# Mutational analysis of a nanobody designed against a PIN domain protein

The starting design is a 116-residue nanobody that sits across the helices and strands of a PIN domain-containing protein from Spirochaetota. All structures and binding effects described here are computed, not measured.

Target: MVAYLDCSVLLRYVLLGDTGLRHAMNFPTLVSSELLEIECRRTISRCRLQNELDDTGVVQALLRLDETFEMMDLVEMDAGIKRRAMGSFPVVIKTLDALHLATALALAEQEDQASIQVFSYDKAMNLCARALGFGAPLLV

Starting nanobody: EVQLVESGGGLVQAGGSLRLSCAASGSITRIKGMGWYRQAPGKQRVVVASIYSERLINYSNSVKGRFTISRDNAKNTVYLQMNSLKPEDTAVYYCWLVESIGNQYWGQGTQVTVSS

Here is the predicted structure of the unmutated complex.
Amino acid sequence: MVAYLDCSVLLRYVLLGDTGLRHAMNFPTLVSSELLEIECRRTISRCRLQNELDDTGVVQALLRLDETFEMMDLVEMDAGIKRRAMGSFPVVIKTLDALHLATALALAEQEDQASIQVFSYDKAMNLCARALGFGAPLLV
Amino acid sequence: EVQLVESGGGLVQAGGSLRLSCAASGSITRIKGMGWYRQAPGKQRVVVASIYSERLINYSNSVKGRFTISRDNAKNTVYLQMNSLKPEDTAVYYCWLVESIGNQYWGQGTQVTVSS
């Protein structure tokens, strides 16, 4: 039983206290791509530069983010994952979403795809995950 | 190899309390999370509580406010304090522990029976 988390879930928890991460914690194994840290840190930096966070807000967000990484496994993007992300997907998705879903597909080679739940607030990513055979519990 | 041993289950009257313990032993590198699931007769195994750190704790809505999960990192042990028990809390309670992808462990289960 595996929950694959994207950046949107972590950022809503870290910045807004959203419950999406808590729903993912119903799954013992929490995973993502190594991209996750890059995406999250760049977004927090952007929020500071756009005055959506002050200096204290940035420090608190980064502390919460680091704590979430401690409970997760972040999967390296190998050549196979990158090659799969270059390929076609059943729904139009952004490049970073393709890298996430290619990582989830690589995990599915070792796990049953139906047991992998993709947690995201991005509608296109959720539709693509469902079309690939993953669960998508946050799809509205 | 990690082994989980649950204890503390039993028969209790409604309104009573029990404390479950689950001790992990064997070759443990790093614990990312521990928690409890339960399975009532004829039903699917469902989450009760999970703990990843003192700040990252989750409870199912049916137990929130009545149950408390805690962890002793020195003993690699997770606890579930169950207060104000109801007949619907009757189930086999399973402890789990996760180290990494592919390294998820489950206990054998301990029976909790709440009589009215």

Numbering is sequential along each chain and follows no antibody scheme. The binder's CDR2 covers target M25 and M71, with polar contacts to R22, N26 and E67 around them. CDR1 forms salt bridges with target E70 and D73, CDR3 lies over target P28, T29, V31 and L107, and the framework meets target M1 and N26. Each step mutates the current lead, the best binder design so far.

## 1. R55G and I101V

Binder R55 forms a salt bridge with target E67, while I101 rests against target V31, D73 and L107. Shortening both is expected to hurt badly. The variant cannot be placed reliably on the target. Lost charge pairing and reduced hydrophobic contact are both plausible causes.

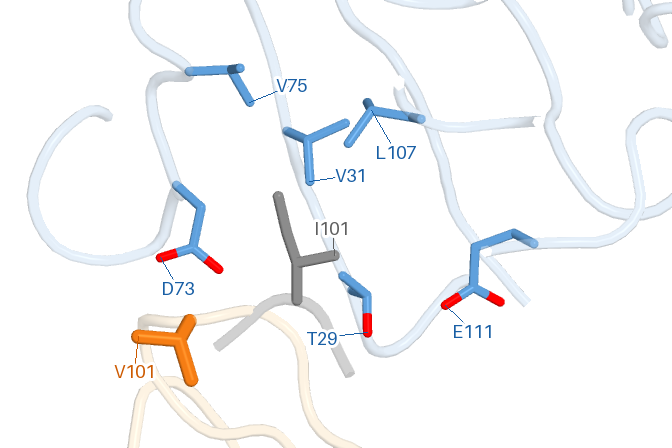
I101V is overlaid on the earlier pose, with the old side chain gray, the new one orange and target residues including V31, D73 and L107 blue. Here and below, any dashes link polar atoms that lie close in one sampled model; a bond that most other predictions lack is treated as absent in the text.

## 2. N58M, S100E and Q104H

Binder N58 hydrogen-bonds to target N26 and the R22 backbone, S100 grazes target D73, and Q104 leans on target P28. The variant comes out far behind in the prediction. No dependable binding mode emerges, possibly because methionine crowds a polar site or glutamate repels D73.

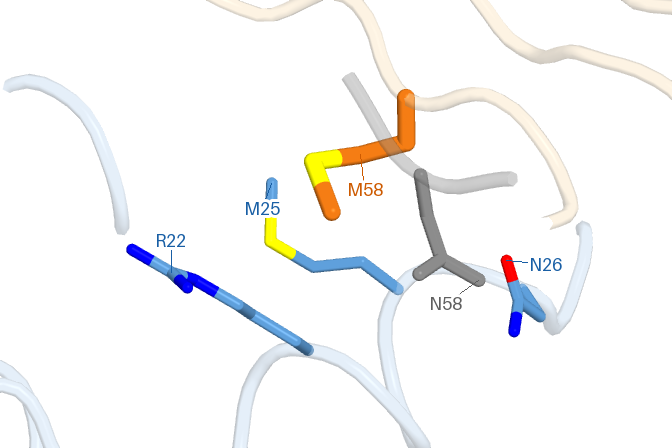
N58M is shown with target R22, M25 and N26.

## 3. G102R

Binder G102, in CDR3, only brushes target E111. Arginine here is predicted to be helpful, and the variant becomes the current lead. R102 hydrogen-bonds to target Q110, and neighboring I101 gains contact with target V2 and T29, although some packing on D73 and P28 is lost. The long side chain probably helps by reaching surface that glycine cannot.

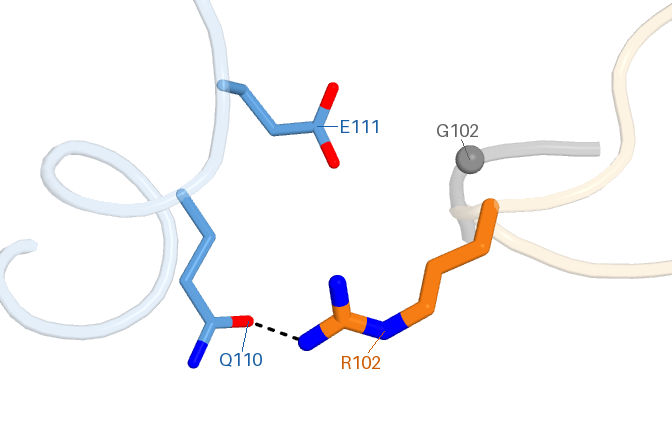
G102R appears beside target Q110 and E111.

## 4. S50I, N58Y and R102T

All three binder residues make hydrogen bonds: S50 to the target's M25 backbone, N58 to its R22 backbone and N26, and R102 to its Q110. Replacing them is predicted to be very harmful. The complex has no reliable arrangement. Added bulk may crowd CDR2, while threonine lacks arginine's reach.

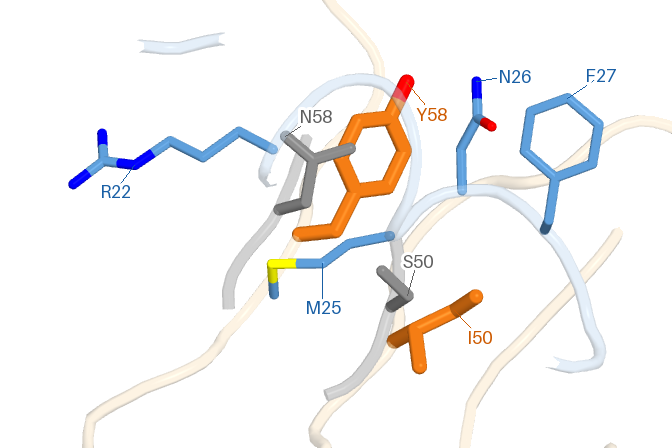
N58Y and S50I are drawn with target R22, M25, N26 and F27.

## 5. S50P and Y52H

Binder S50 bonds to the target's M25 backbone, while Y52 lies against target M25, L30 and M71 and bonds to the F27 and P28 backbone. The double mutant comes out ahead in the prediction and becomes the current lead. P50 now rests on M25, and H52 takes over the bond to its backbone while preserving tyrosine's packing partners. The pair may fit around this methionine better, though neither mutation can be credited alone.

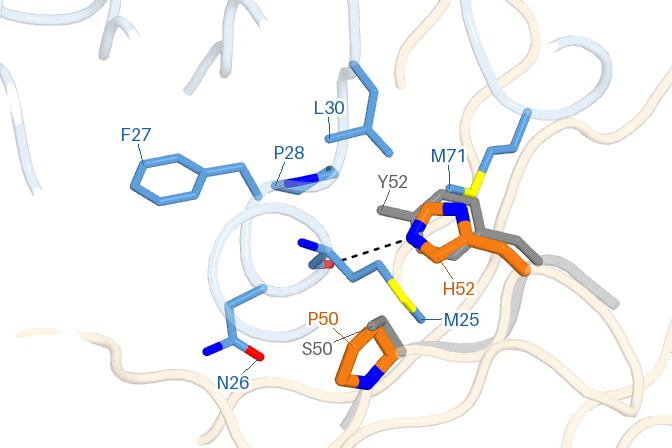
Y52H and S50P are shown near target M25, P28, L30 and M71.

## 6. W96L

Binder W96 lies against target P28. Leucine in its place is expected to hurt severely. L96 still touches P28 and binder H52 gains a bond to the target's F27 backbone, but binder W106 loses contact with P28. The broad indole ring probably covers the proline, and supports its own neighbors, better than leucine can.

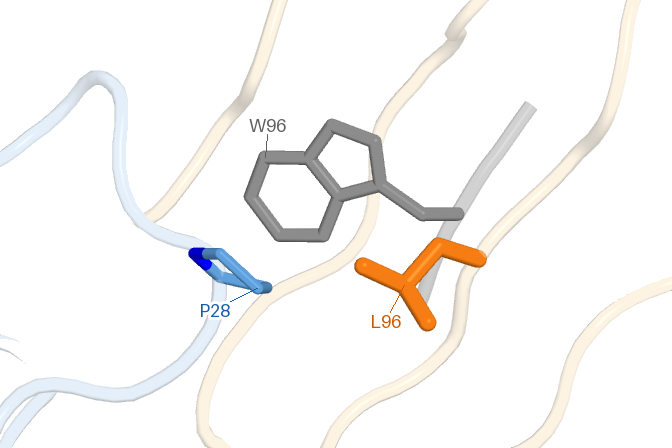
W96L is drawn with target P28.

## 7. L56P, S100F and I101G

Binder L56 nestles among target Y13, M25, E67, T68 and M71, S100 skims target D73, and I101 contacts target T29, V31 and L107. In the prediction, this combination falls far behind. Its position on the target is uncertain. Proline and glycine likely reduce hydrophobic contact and alter the backbones of both loops.

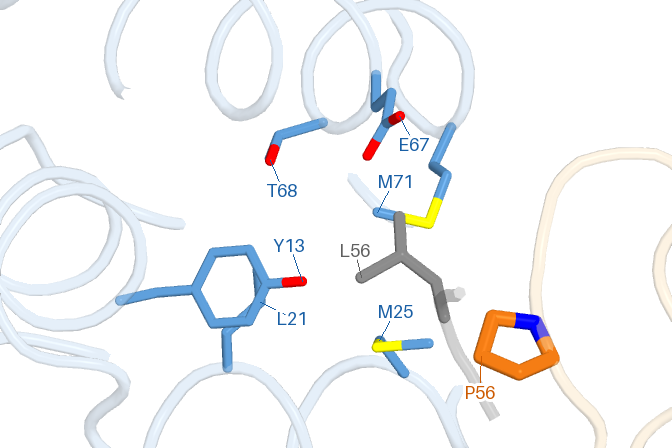
L56P appears among target Y13, M25, E67, T68 and M71.

## 8. R55G, V98S and Q104E

In the current lead, R55 pairs with target E67, V98 touches target P28, and Q104 hydrogen-bonds to target T29. The mutations are predicted to be harmful. S98 and E104 both bond to T29, and to the target backbone at P28 and M1 respectively. However, the salt bridge disappears, binder S53 loses its bond to E67, and binder E54 approaches the similarly charged target E70. Poorer charge matching may outweigh the added hydrogen bonds.

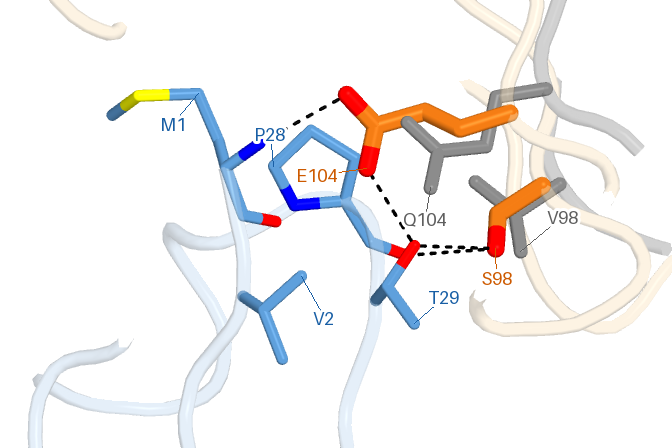
Q104E and V98S are shown with target M1, V2, P28 and T29.

## 9. I57V

Binder I57 hydrogen-bonds to target R22 through its own backbone. Valine is predicted to be harmless but offers no gain, so the current lead stays. The bond persists, presumably because it depends little on the side chain, and binder Y37 loses contact with target M1 at no evident cost.

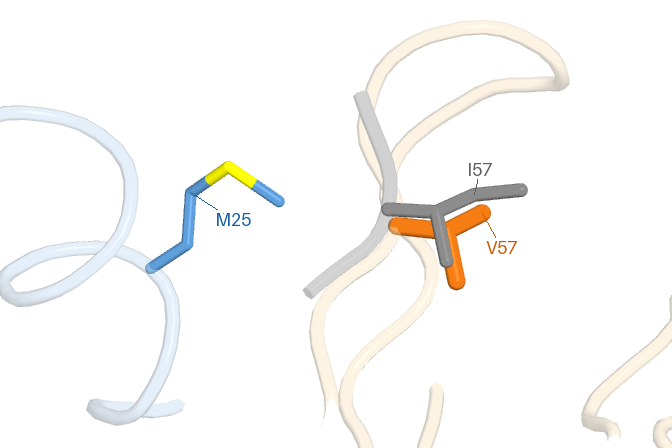
I57V is drawn near target M25.

## 10. I101Y

Binder I101 contacts target T29, V31 and L107, and its backbone bonds to target D73. Tyrosine comes out about level in the prediction and is not adopted. Y101 keeps the backbone bond and lies against V31, D73 and L107, suggesting that this site has room for a larger side chain without rewarding it.

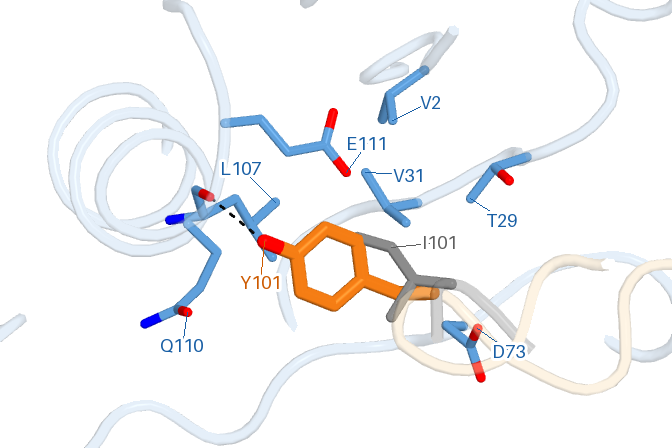
I101Y appears with target T29, V31, D73 and L107.

## 11. N58Y, S100N and I101V

Binder N58 bonds to target R22 and N26, S100 lightly meets target D73, and I101 covers target T29, V31 and L107. Together the mutations are expected to hurt greatly. Y58 rests on N26 without the earlier hydrogen bonds, N100 remains peripheral, and V101 no longer reaches V31. Binder K32 also loses its salt bridge to D73, and P50 its contact with target M25, suggesting a disturbance across the interface.

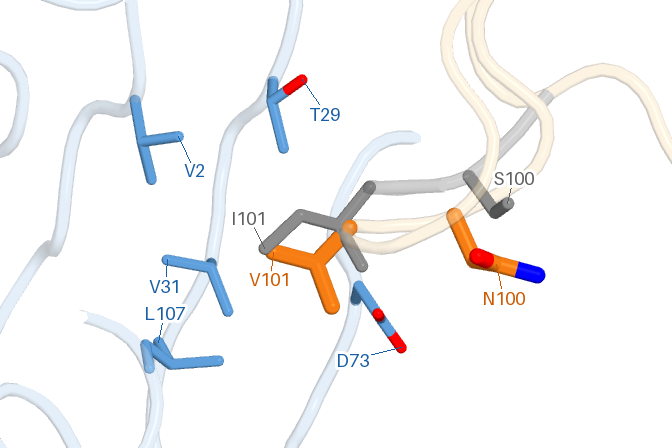
I101V and S100N are shown near target T29, V31, D73 and L107.

## 12. R55T, N58D and V98Y

Binder R55 pairs with target E67, N58 bonds to target R22 and N26, and V98 sits against target P28. The prediction puts this variant far behind. With no trustworthy model of the complex, the lost salt bridge and crowding by tyrosine remain only possible explanations.

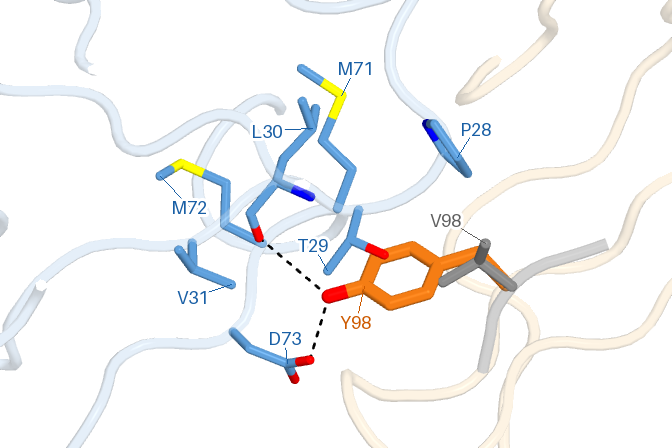
V98Y is drawn with target residues including P28, T29, L30 and M71.

## 13. R55G and N58G

These mutations remove the binder side chains that engage target E67, R22 and N26. They are predicted to be highly harmful. No convincing placement results, perhaps because the glycines make CDR2 more flexible while removing polar contacts on both sides of the target's methionine patch.

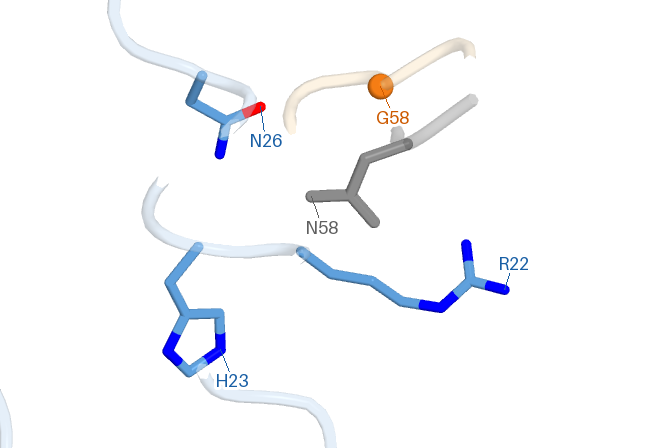
N58G appears beside target R22, H23 and N26.

## 14. I57V, S100G and Q104E

Binder I57 makes a backbone bond to target R22, S100 grazes target D73, and Q104 bonds to target T29. This set is expected to help, and all three mutations enter the current lead. V57 keeps its bond, G100 has no lasting target contact, and E104 holds T29 while also resting on target P28. Binder R102 now lies across target T29, V31 and D73, although I101 leaves T29 and H52 loses its bond to target M25. Glycine may let CDR3 settle differently, but only I57V has been tried alone, with no predicted gain.

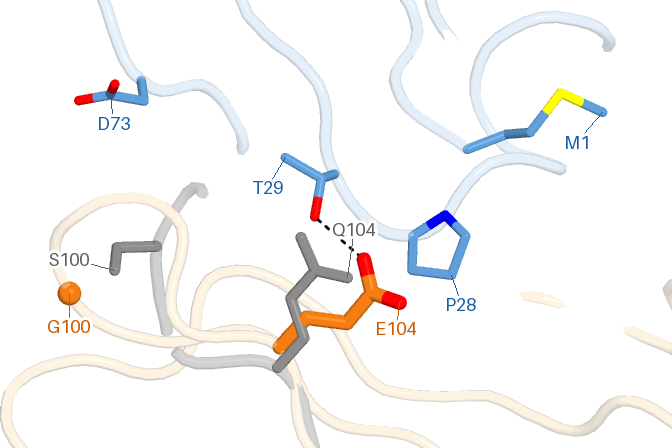
Q104E and S100G are shown with target M1, P28, T29 and D73.

## 15. R55N, L56Y and I101V

Binder R55 pairs with target E67, L56 contacts target Y13, M25, E67 and M71, and I101 now only brushes target D73. The variant comes out behind in the prediction. Y56 retains the packing and adds hydrogen bonds to Y13 and E67, V101 stays marginal, and N55 scarcely reaches E67. The new bonds may fail to compensate for the missing salt bridge.

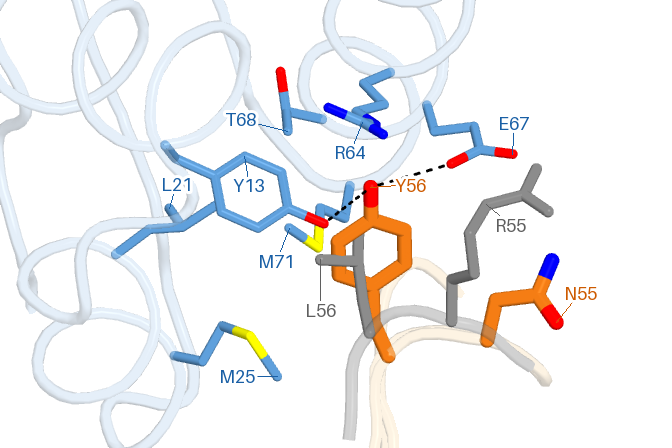
L56Y and R55N are drawn among target Y13, M25, E67 and M71.

## 16. H52F, V57I and N58S

Binder H52 lies against target M25 and M71, V57 bonds through its backbone to target R22, and N58 bonds to target R22 and N26. The combination is predicted to be neutral, leaving the current lead in place. F52 adds contact with target L30, I57 keeps the backbone bond, and S58 makes only glancing contacts. Either the asparagine's hydrogen bonds are dispensable when a small polar residue replaces it, or the extra packing offsets their loss.

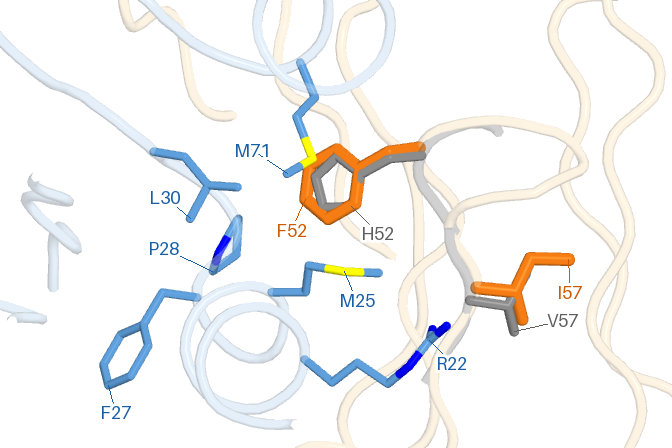
H52F and V57I appear with target R22, M25, L30 and M71.

## Final design and target preferences

The best design is the one from step 14, carrying S50P, Y52H, I57V, S100G, G102R and Q104E. It comes out far ahead of the start in the prediction, with a confidently modelled interface.

Final nanobody: EVQLVESGGGLVQAGGSLRLSCAASGSITRIKGMGWYRQAPGKQRVVVAPIHSERLVNYSNSVKGRFTISRDNAKNTVYLQMNSLKPEDTAVYYCWLVEGIRNEYWGQGTQVTVSS

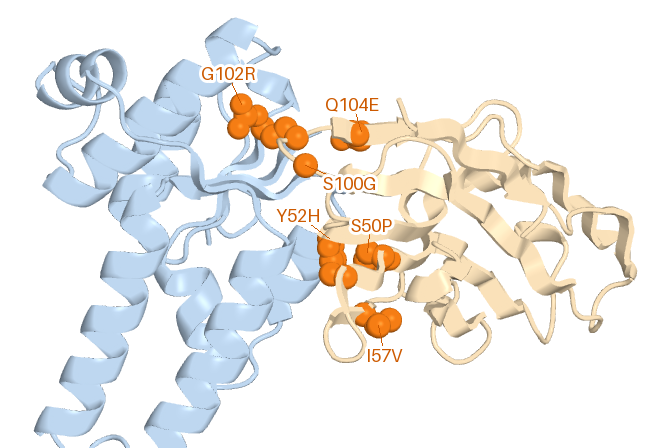
The final complex shows the target in pale blue and the binder in pale orange, with side chains that differ from the start as orange spheres.

The predictions favor hydrophobic cover over target M25 and M71, supplied by binder P50, L56 and a ring such as histidine or phenylalanine at 52. Target P28 is covered by binder Y37, W96, V98 and W106, and W96 is shown to matter by a single mutation. Around these patches, positive binder side chains suit the target's acids: R55 pairs with E67, and K32 and R102 with D73. Arginine at 102 is the only gain isolated on its own. Binder G100 and E104, the latter bonding to target T29, are favored as part of a combination, while position 57 works through its backbone and accepts isoleucine or valine.

The predictions argue against shrinking binder W96 to leucine. They also disfavor every variant that replaces R55, shortens I101, or puts anything tried other than asparagine or serine at 58, although those mutations always come with others. Overall, they favor preserving aromatic cover and charge pairing over trading them for additional hydrogen bonds.